# Designing a minibinder for a Rhodospirillales response regulator

The target is a putative two-component response regulator protein from Rhodospirillales.

Target sequence: MKRESTGRRVLVIEDEMMVAMGLEMALEDAGYDVVGPFGRLDQALDAACNERMDVALLDVNVRGEDIFPVADILAARGIPYVFLTGYGRDILPARFGSGRILSKPFQAIQLVAAVRELTA

Starting binder: MSEEEKERVRELFEELYRLYQEGAEGGGEAEAYRRAQETFWEMYERSREAYEFMRELFREYMQ

This is the structural model for those sequences.
Amino acid sequence: MKRESTGRRVLVIEDEMMVAMGLEMALEDAGYDVVGPFGRLDQALDAACNERMDVALLDVNVRGEDIFPVADILAARGIPYVFLTGYGRDILPARFGSGRILSKPFQAIQLVAAVRELTA
Amino acid sequence: MSEEEKERVRELFEELYRLYQEGAEGGGEAEAYRRAQETFWEMYERSREAYEFMRELFREYMQ
């Protein structure tokens, strides 16, 4: 059965395959198109530069590397994003002090609500 | 995919699923978990067909 689309595209950067698949499926169930998921920083950088999206979900640490250069690119493009983190706000550079966070573990309903707010 | 390829993917997925459920990221099997994830990301990047099969397995196991 085809779900009604929102017409919105969501970039997903997450290096845990089980988490990435769960995010993708929850977003698709809510009517969003997923860009990715991508599990490497080089893929995330390429997508941030070259893909069209309305919002991004960014795991703070991708295979031991920080996501912050990706967030810088998205900020420059005016694309809203949410950090997915198990470590809280303290690991964020000061320039992201007002940035939106979803603390792991989170429920699919919390995820979809955050995306809905940012694409409204 | 042949049935033999599907069975190999299922076996790898079941190992990844087991490690995921056990929280192996922080446990004694952290290396095995990292390697299993790398294997699945490589399959994901190389084969849409493998990825679609992994999504079917995900639905089956995460119900």

All structures and outcomes here are computed, and none has been checked by experiment.

## The binder's second and third helices

Is a candidate with Y33L and F58I likely to gain or lose predicted affinity? In the starting binder, Y33 grazes the target's E16, while F58 lies across its M18, M21, G22 and M25.

Prediction: Likely to lose affinity. L33 makes no lasting contact, and I58 reaches only the target's M21 and M25. Isoleucine probably covers this methionine patch less well than a ring, though either replacement could be responsible.

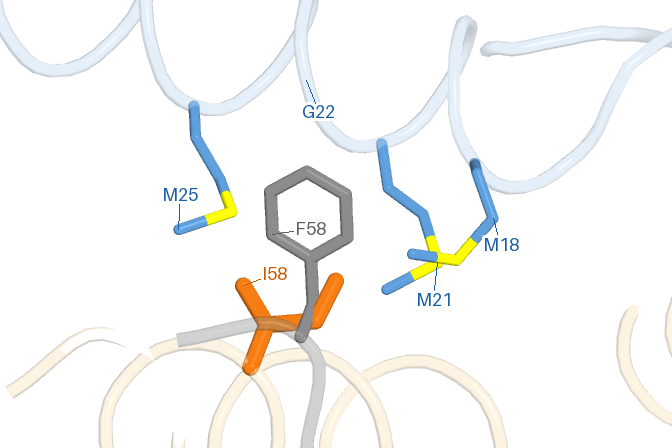
F58I beside the target's M18, M21, G22 and M25, with the old side chain gray, the new one orange and target residues blue. In every panel, a dashed line is a polar contact in that particular model; the description keeps to bonds found in a majority of the models.

Up, down or flat: where does modelled binding go when F58I is paired with E25V? The binder's loop residue E25 sits near a like charge, the target's E16.

Prediction: Down, sharply. V25 has no stable partner, and I58 touches the target's M18, M21 and M25 but misses G22. Any relief from charge repulsion is evidently not enough, and the contacts do not explain so large a drop.

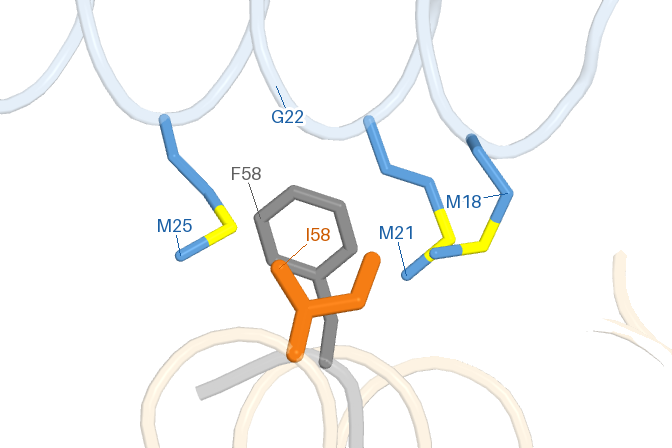
F58I with the target's M18, M21, G22 and M25.

Is a candidate with Y33K and Y44M predicted to bind more strongly than the running best, still the starting design? Y33 skims the target's E16. Y44 rests against the target's M17 and P37 and hydrogen-bonds to the backbone of G36 and P37.

Prediction: No, weaker. K33 forms a salt bridge with the target's E16, but M44 loses hold of the target. Methionine has no hydroxyl to offer the backbone, and that loss may outweigh the new charge pair.

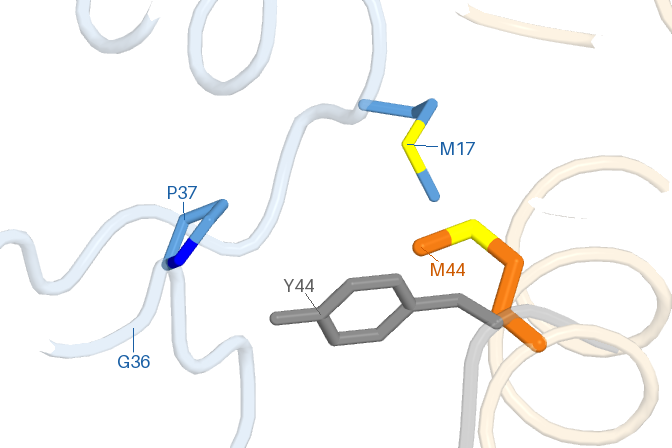
Y44M with the target's M17, G36 and P37.

Would E25L with W41P be a gain or a loss? E25 lies near the target's acidic E16. W41, in the second helix, hydrogen-bonds to the backbone of the target's D15 and nestles among D15, M17, A20, P37, F38 and G39.

Prediction: Seemingly a heavy loss, with no reliable bound arrangement emerging. Proline removes the broad indole ring and tends to break helices, so W41P is the likelier cause, although it is not tested alone.

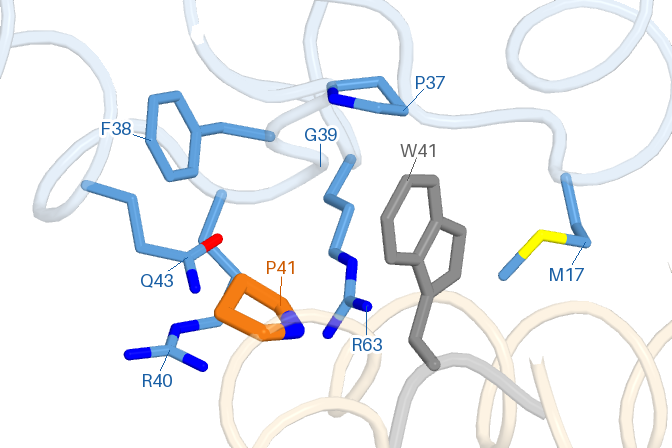
W41P laid onto the earlier design's pose, with the target's M17, P37, F38, G39, R40, Q43 and R63.

Are E45D and F58Y together expected to raise or lower affinity? E45 forms a salt bridge with the target's R40 and a hydrogen bond with its Q43. F58 covers the target's M18, M21, G22 and M25.

Prediction: Likely to raise it. D45 keeps the R40 salt bridge, and Y58 covers the same patch as before. The binder's M54 and R55 also pick up the target's M21 and M25, respectively. Preserving the acid and the ring while adjusting their fit may help, but the credit cannot be divided. Both replacements enter the running best.

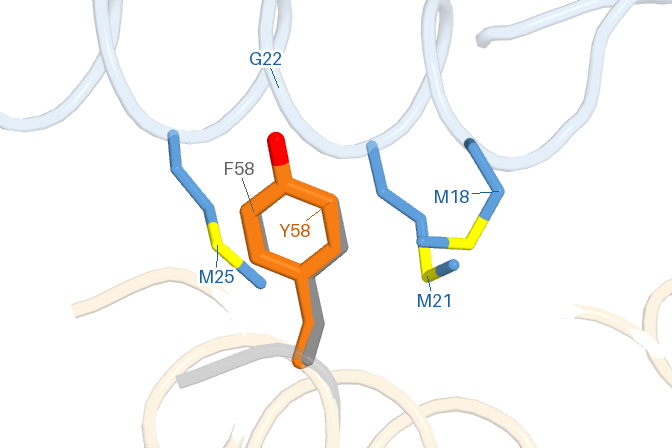
F58Y against the target's M18, M21, G22 and M25.

## The third helix and the interface rim

Do Y51H and R55K send computed binding up, down or nowhere? Y51 touches the target's M21 and E24, hydrogen-bonding to the latter. R55 forms salt bridges with the target's E24 and E28 and leans on M25.

Prediction: Flat. H51 retains the hydrogen bond and K55 the salt bridges, so these acids appear to accept different donors and positive groups. The binder's Y44 trades its bonds to the target backbone for contacts with M21 and E24. The running best is unchanged.

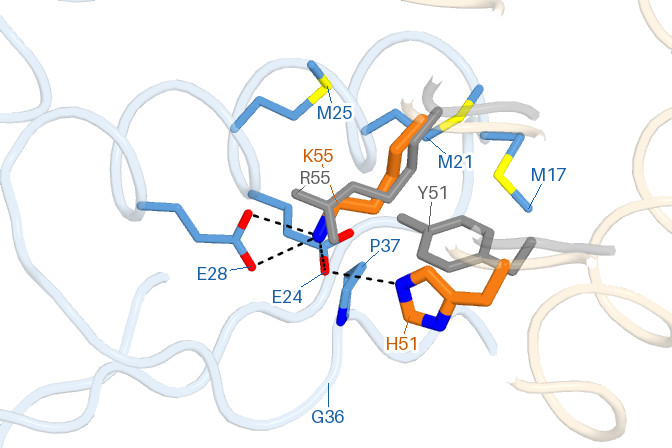
R55K and Y51H with the target's M17, M21, E24, M25, E28, G36 and P37.

Is a candidate with E38W and Y58R expected to be a stronger binder than the running best? E38 only brushes the target's R63, whereas Y58 spans its M18, M21, G22 and M25.

Prediction: No, much weaker. W38 settles against the target's R63. R58 touches M18 and M21 and hydrogen-bonds to the M18 backbone, but leaves G22 and M25. A charged, flexible chain probably suits this greasy surface poorly, though W38 may share responsibility.

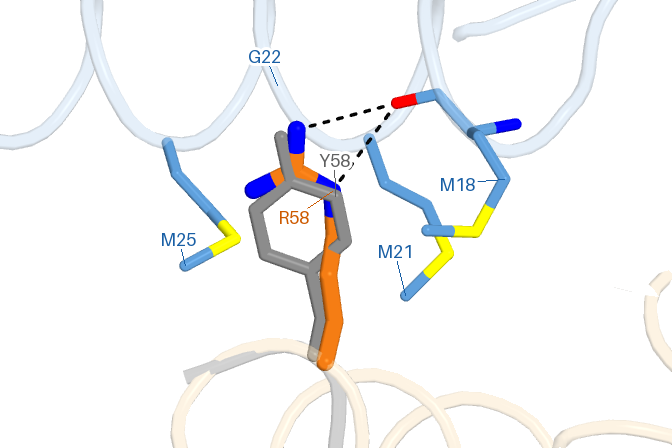
Y58R with the target's M18, M21, G22 and M25.

## Around the target's M17 and M18

Would Y44T alone be a gain or a loss? Y44 meets the target's M17 and P37 and bonds to the backbone at G36 and P37.

Prediction: Seemingly a loss. T44 just grazes the target's M17, and the binder's W41 loses contact with P37, although Y51 gains it. Threonine has a hydroxyl, but is probably too short to deliver it to the target backbone.

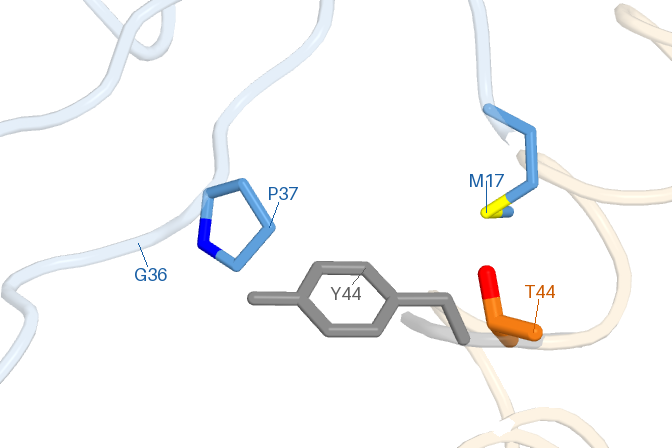
Y44T with the target's M17, G36 and P37.

Is predicted affinity likely to rise or fall with F13M and E38F? F13, in the first helix, rests on the target's M18, and E38 has a glancing contact with its R63.

Prediction: Likely to fall. M13 reaches both M18 and M21 on the target, while F38 remains marginal. The binder's M54, however, loses the target's M17 and M21. Packing around the methionines may be disturbed, but neither replacement can be singled out.

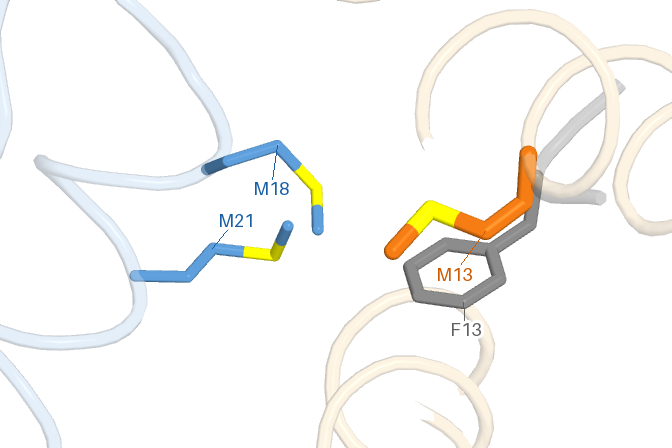
F13M beside the target's M18 and M21.

Up, down or flat: what does L16F do to modelled binding? The binder's L16 sits against the target's M17 and M18.

Prediction: Down. F16 touches the same residues, while the binder's M54 loses the target's M17. The larger ring may crowd a space that leucine already fills well.

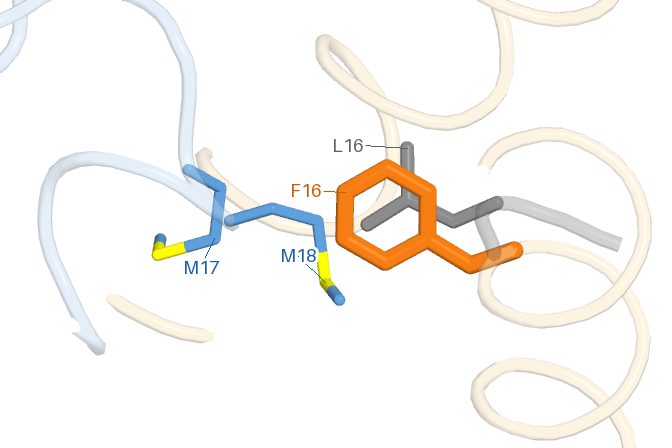
L16F against the target's M17 and M18.

Is Q37G predicted to make a stronger binder than the running best? Q37 lies against the target's E16 and hydrogen-bonds to the backbone of its M17.

Prediction: No, weaker. G37 makes no persistent contact, and the binder's M54 slips off the target's M17 and M21. Glycine removes the hydrogen-bonding amide and may also loosen the second helix.

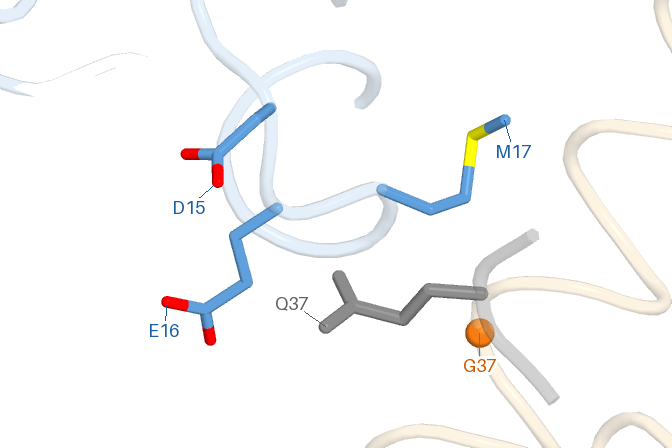
Q37G with the target's D15, E16 and M17.

## The target's loops and their neighbours

Would Y44K count as a gain or a loss? Y44 contacts the target's M17 and P37, with hydrogen bonds to the G36 and P37 backbone.

Prediction: Seemingly a gain. K44 lies along the target's P37 and keeps the bond to its backbone. Lysine combines reach with a donor at its tip, a pairing that methionine and threonine lack. The contacts do not show why it surpasses tyrosine. K44 joins the running best.

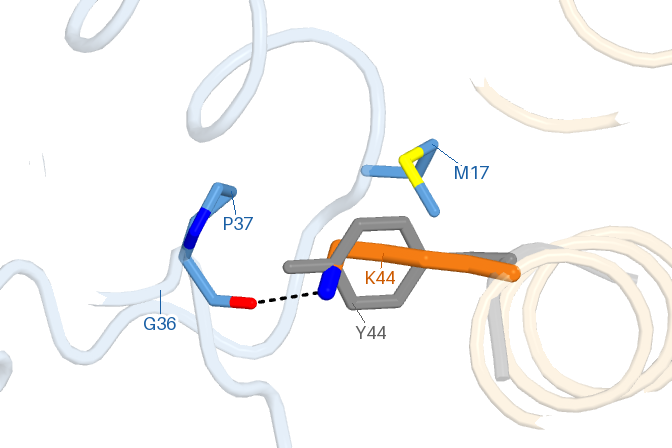
Y44K with the target's M17, G36 and P37.

Is a candidate with K44W and D45Q expected to gain or lose affinity? K44 touches and hydrogen-bonds to the target's P37. In the running best, D45 pairs with the target's R40 and also bonds to Q43.

Prediction: Likely to lose a great deal. W44 lies against the target's G36 and P37 without a hydrogen bond, and Q45 keeps only a faint contact with Q43. Losing both the backbone bond and the salt bridge is a plausible cause, though their shares are unknown.

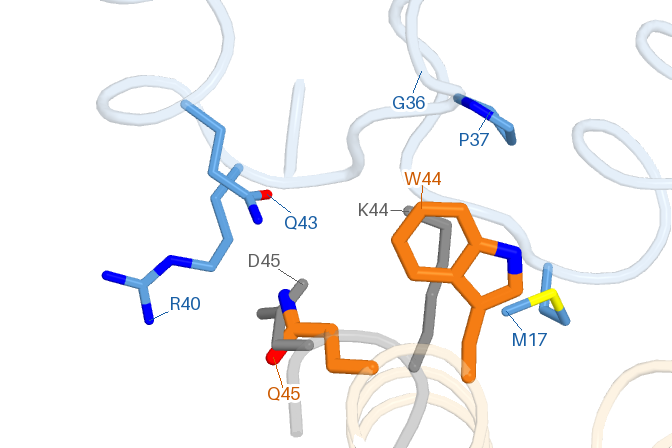
K44W and D45Q with the target's M17, G36, P37, R40 and Q43.

Does E25D move computed binding up or down, or leave it flat? The binder's E25 still sits close to the negative charge of the target's E16.

Prediction: Flat. The shorter D25 has no regular contact with the target, which suggests that the nearby like charge costs little. The running best keeps E25.

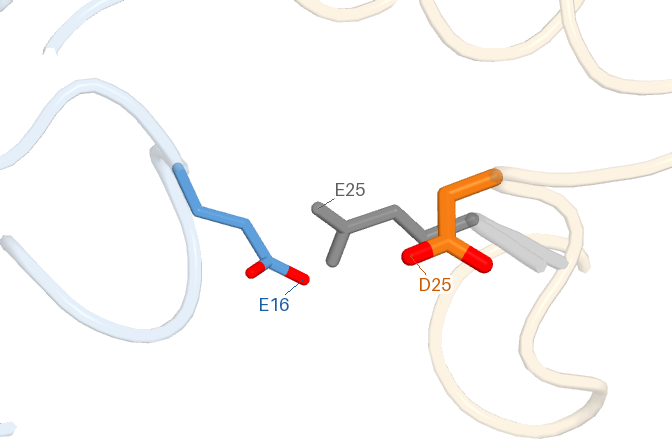
E25D near the target's E16.

Are Q37N and F40L expected to give a stronger binder than the running best? Q37 touches the target's E16 and bonds to the M17 backbone, while F40 rests against that same methionine.

Prediction: Yes, stronger. N37 hydrogen-bonds to the backbone of both D15 and M17 on the target, and L40 makes only light contact with M17. The binder's F13 also gains the target's M21, and Y20 shifts from the target's E16 to V19. The shorter amide may fit this loop better, although the smaller residue at 40 could contribute. Both replacements are carried forward.

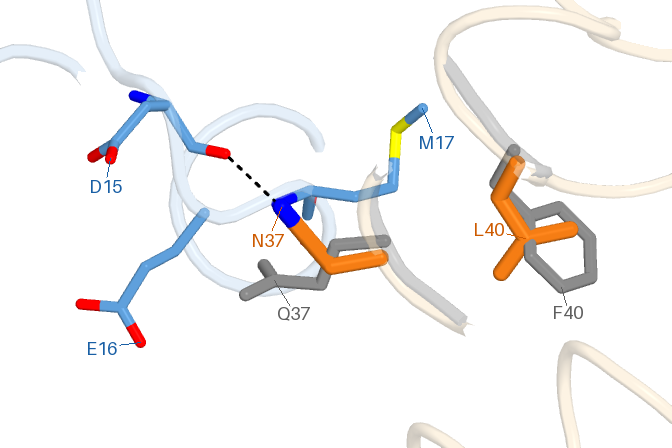
Q37N and F40L with the target's D15, E16 and M17.

Would Y20H be a gain or a loss? The binder's Y20 lies against the target's M18 and V19.

Prediction: Seemingly neither; a wash. H20 keeps the target's M18 and gives up V19, suggesting that the latter contact matters little. Y20 stays.

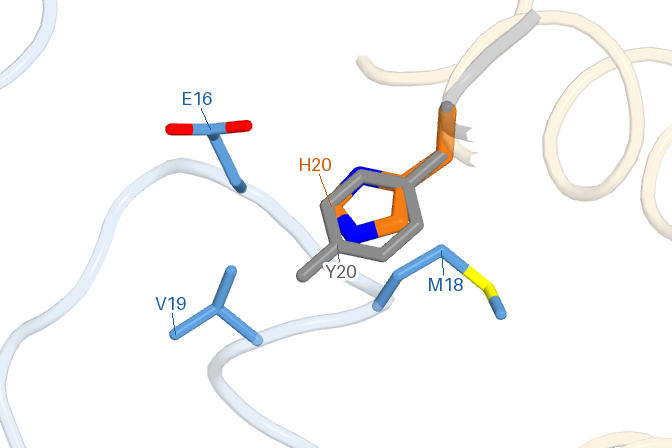
Y20H with the target's E16, M18 and V19.

## What the target favors

The overall best design carries Q37N, F40L, Y44K, E45D and F58Y. It is predicted to bind far better than the starting design, and its interface is modelled with confidence.

Final binder: MSEEEKERVRELFEELYRLYQEGAEGGGEAEAYRRANETLWEMKDRSREAYEFMRELYREYMQ

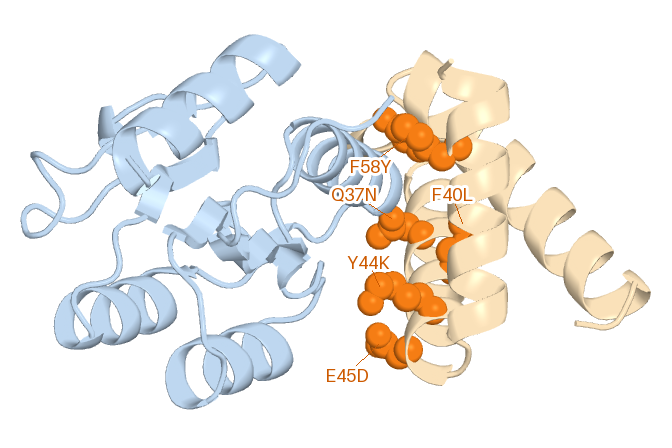
The final complex, with the target pale blue, the binder pale orange and side chains that differ from the start as orange spheres.

The predictions favor nonpolar cover for the target's M17, M18, M21 and M25: an aromatic ring at binder position 58, leucine at 16, and support from F13. W41 appears to anchor the binder between the target's D15 and its P37 to G39 loop.

Around this core, they favor polar groups of suitable length: an amide at binder position 37 for the target's D15 and M17 backbone, a long donor such as lysine at 44 for its P37 backbone, and an acid at 45 for its R40. A donor at binder position 51 and a positive charge at 55 suit the target's E24 and E28. Histidine at 20 and aspartate at 25 are tolerated.

On the binder, the predictions argue against phenylalanine at 16, glycine at 37 and threonine at 44. Less certainly, since these come only in paired replacements, they also disfavor proline at 41, methionine or tryptophan at 44, loss of the charge at 45, and isoleucine or arginine at 58.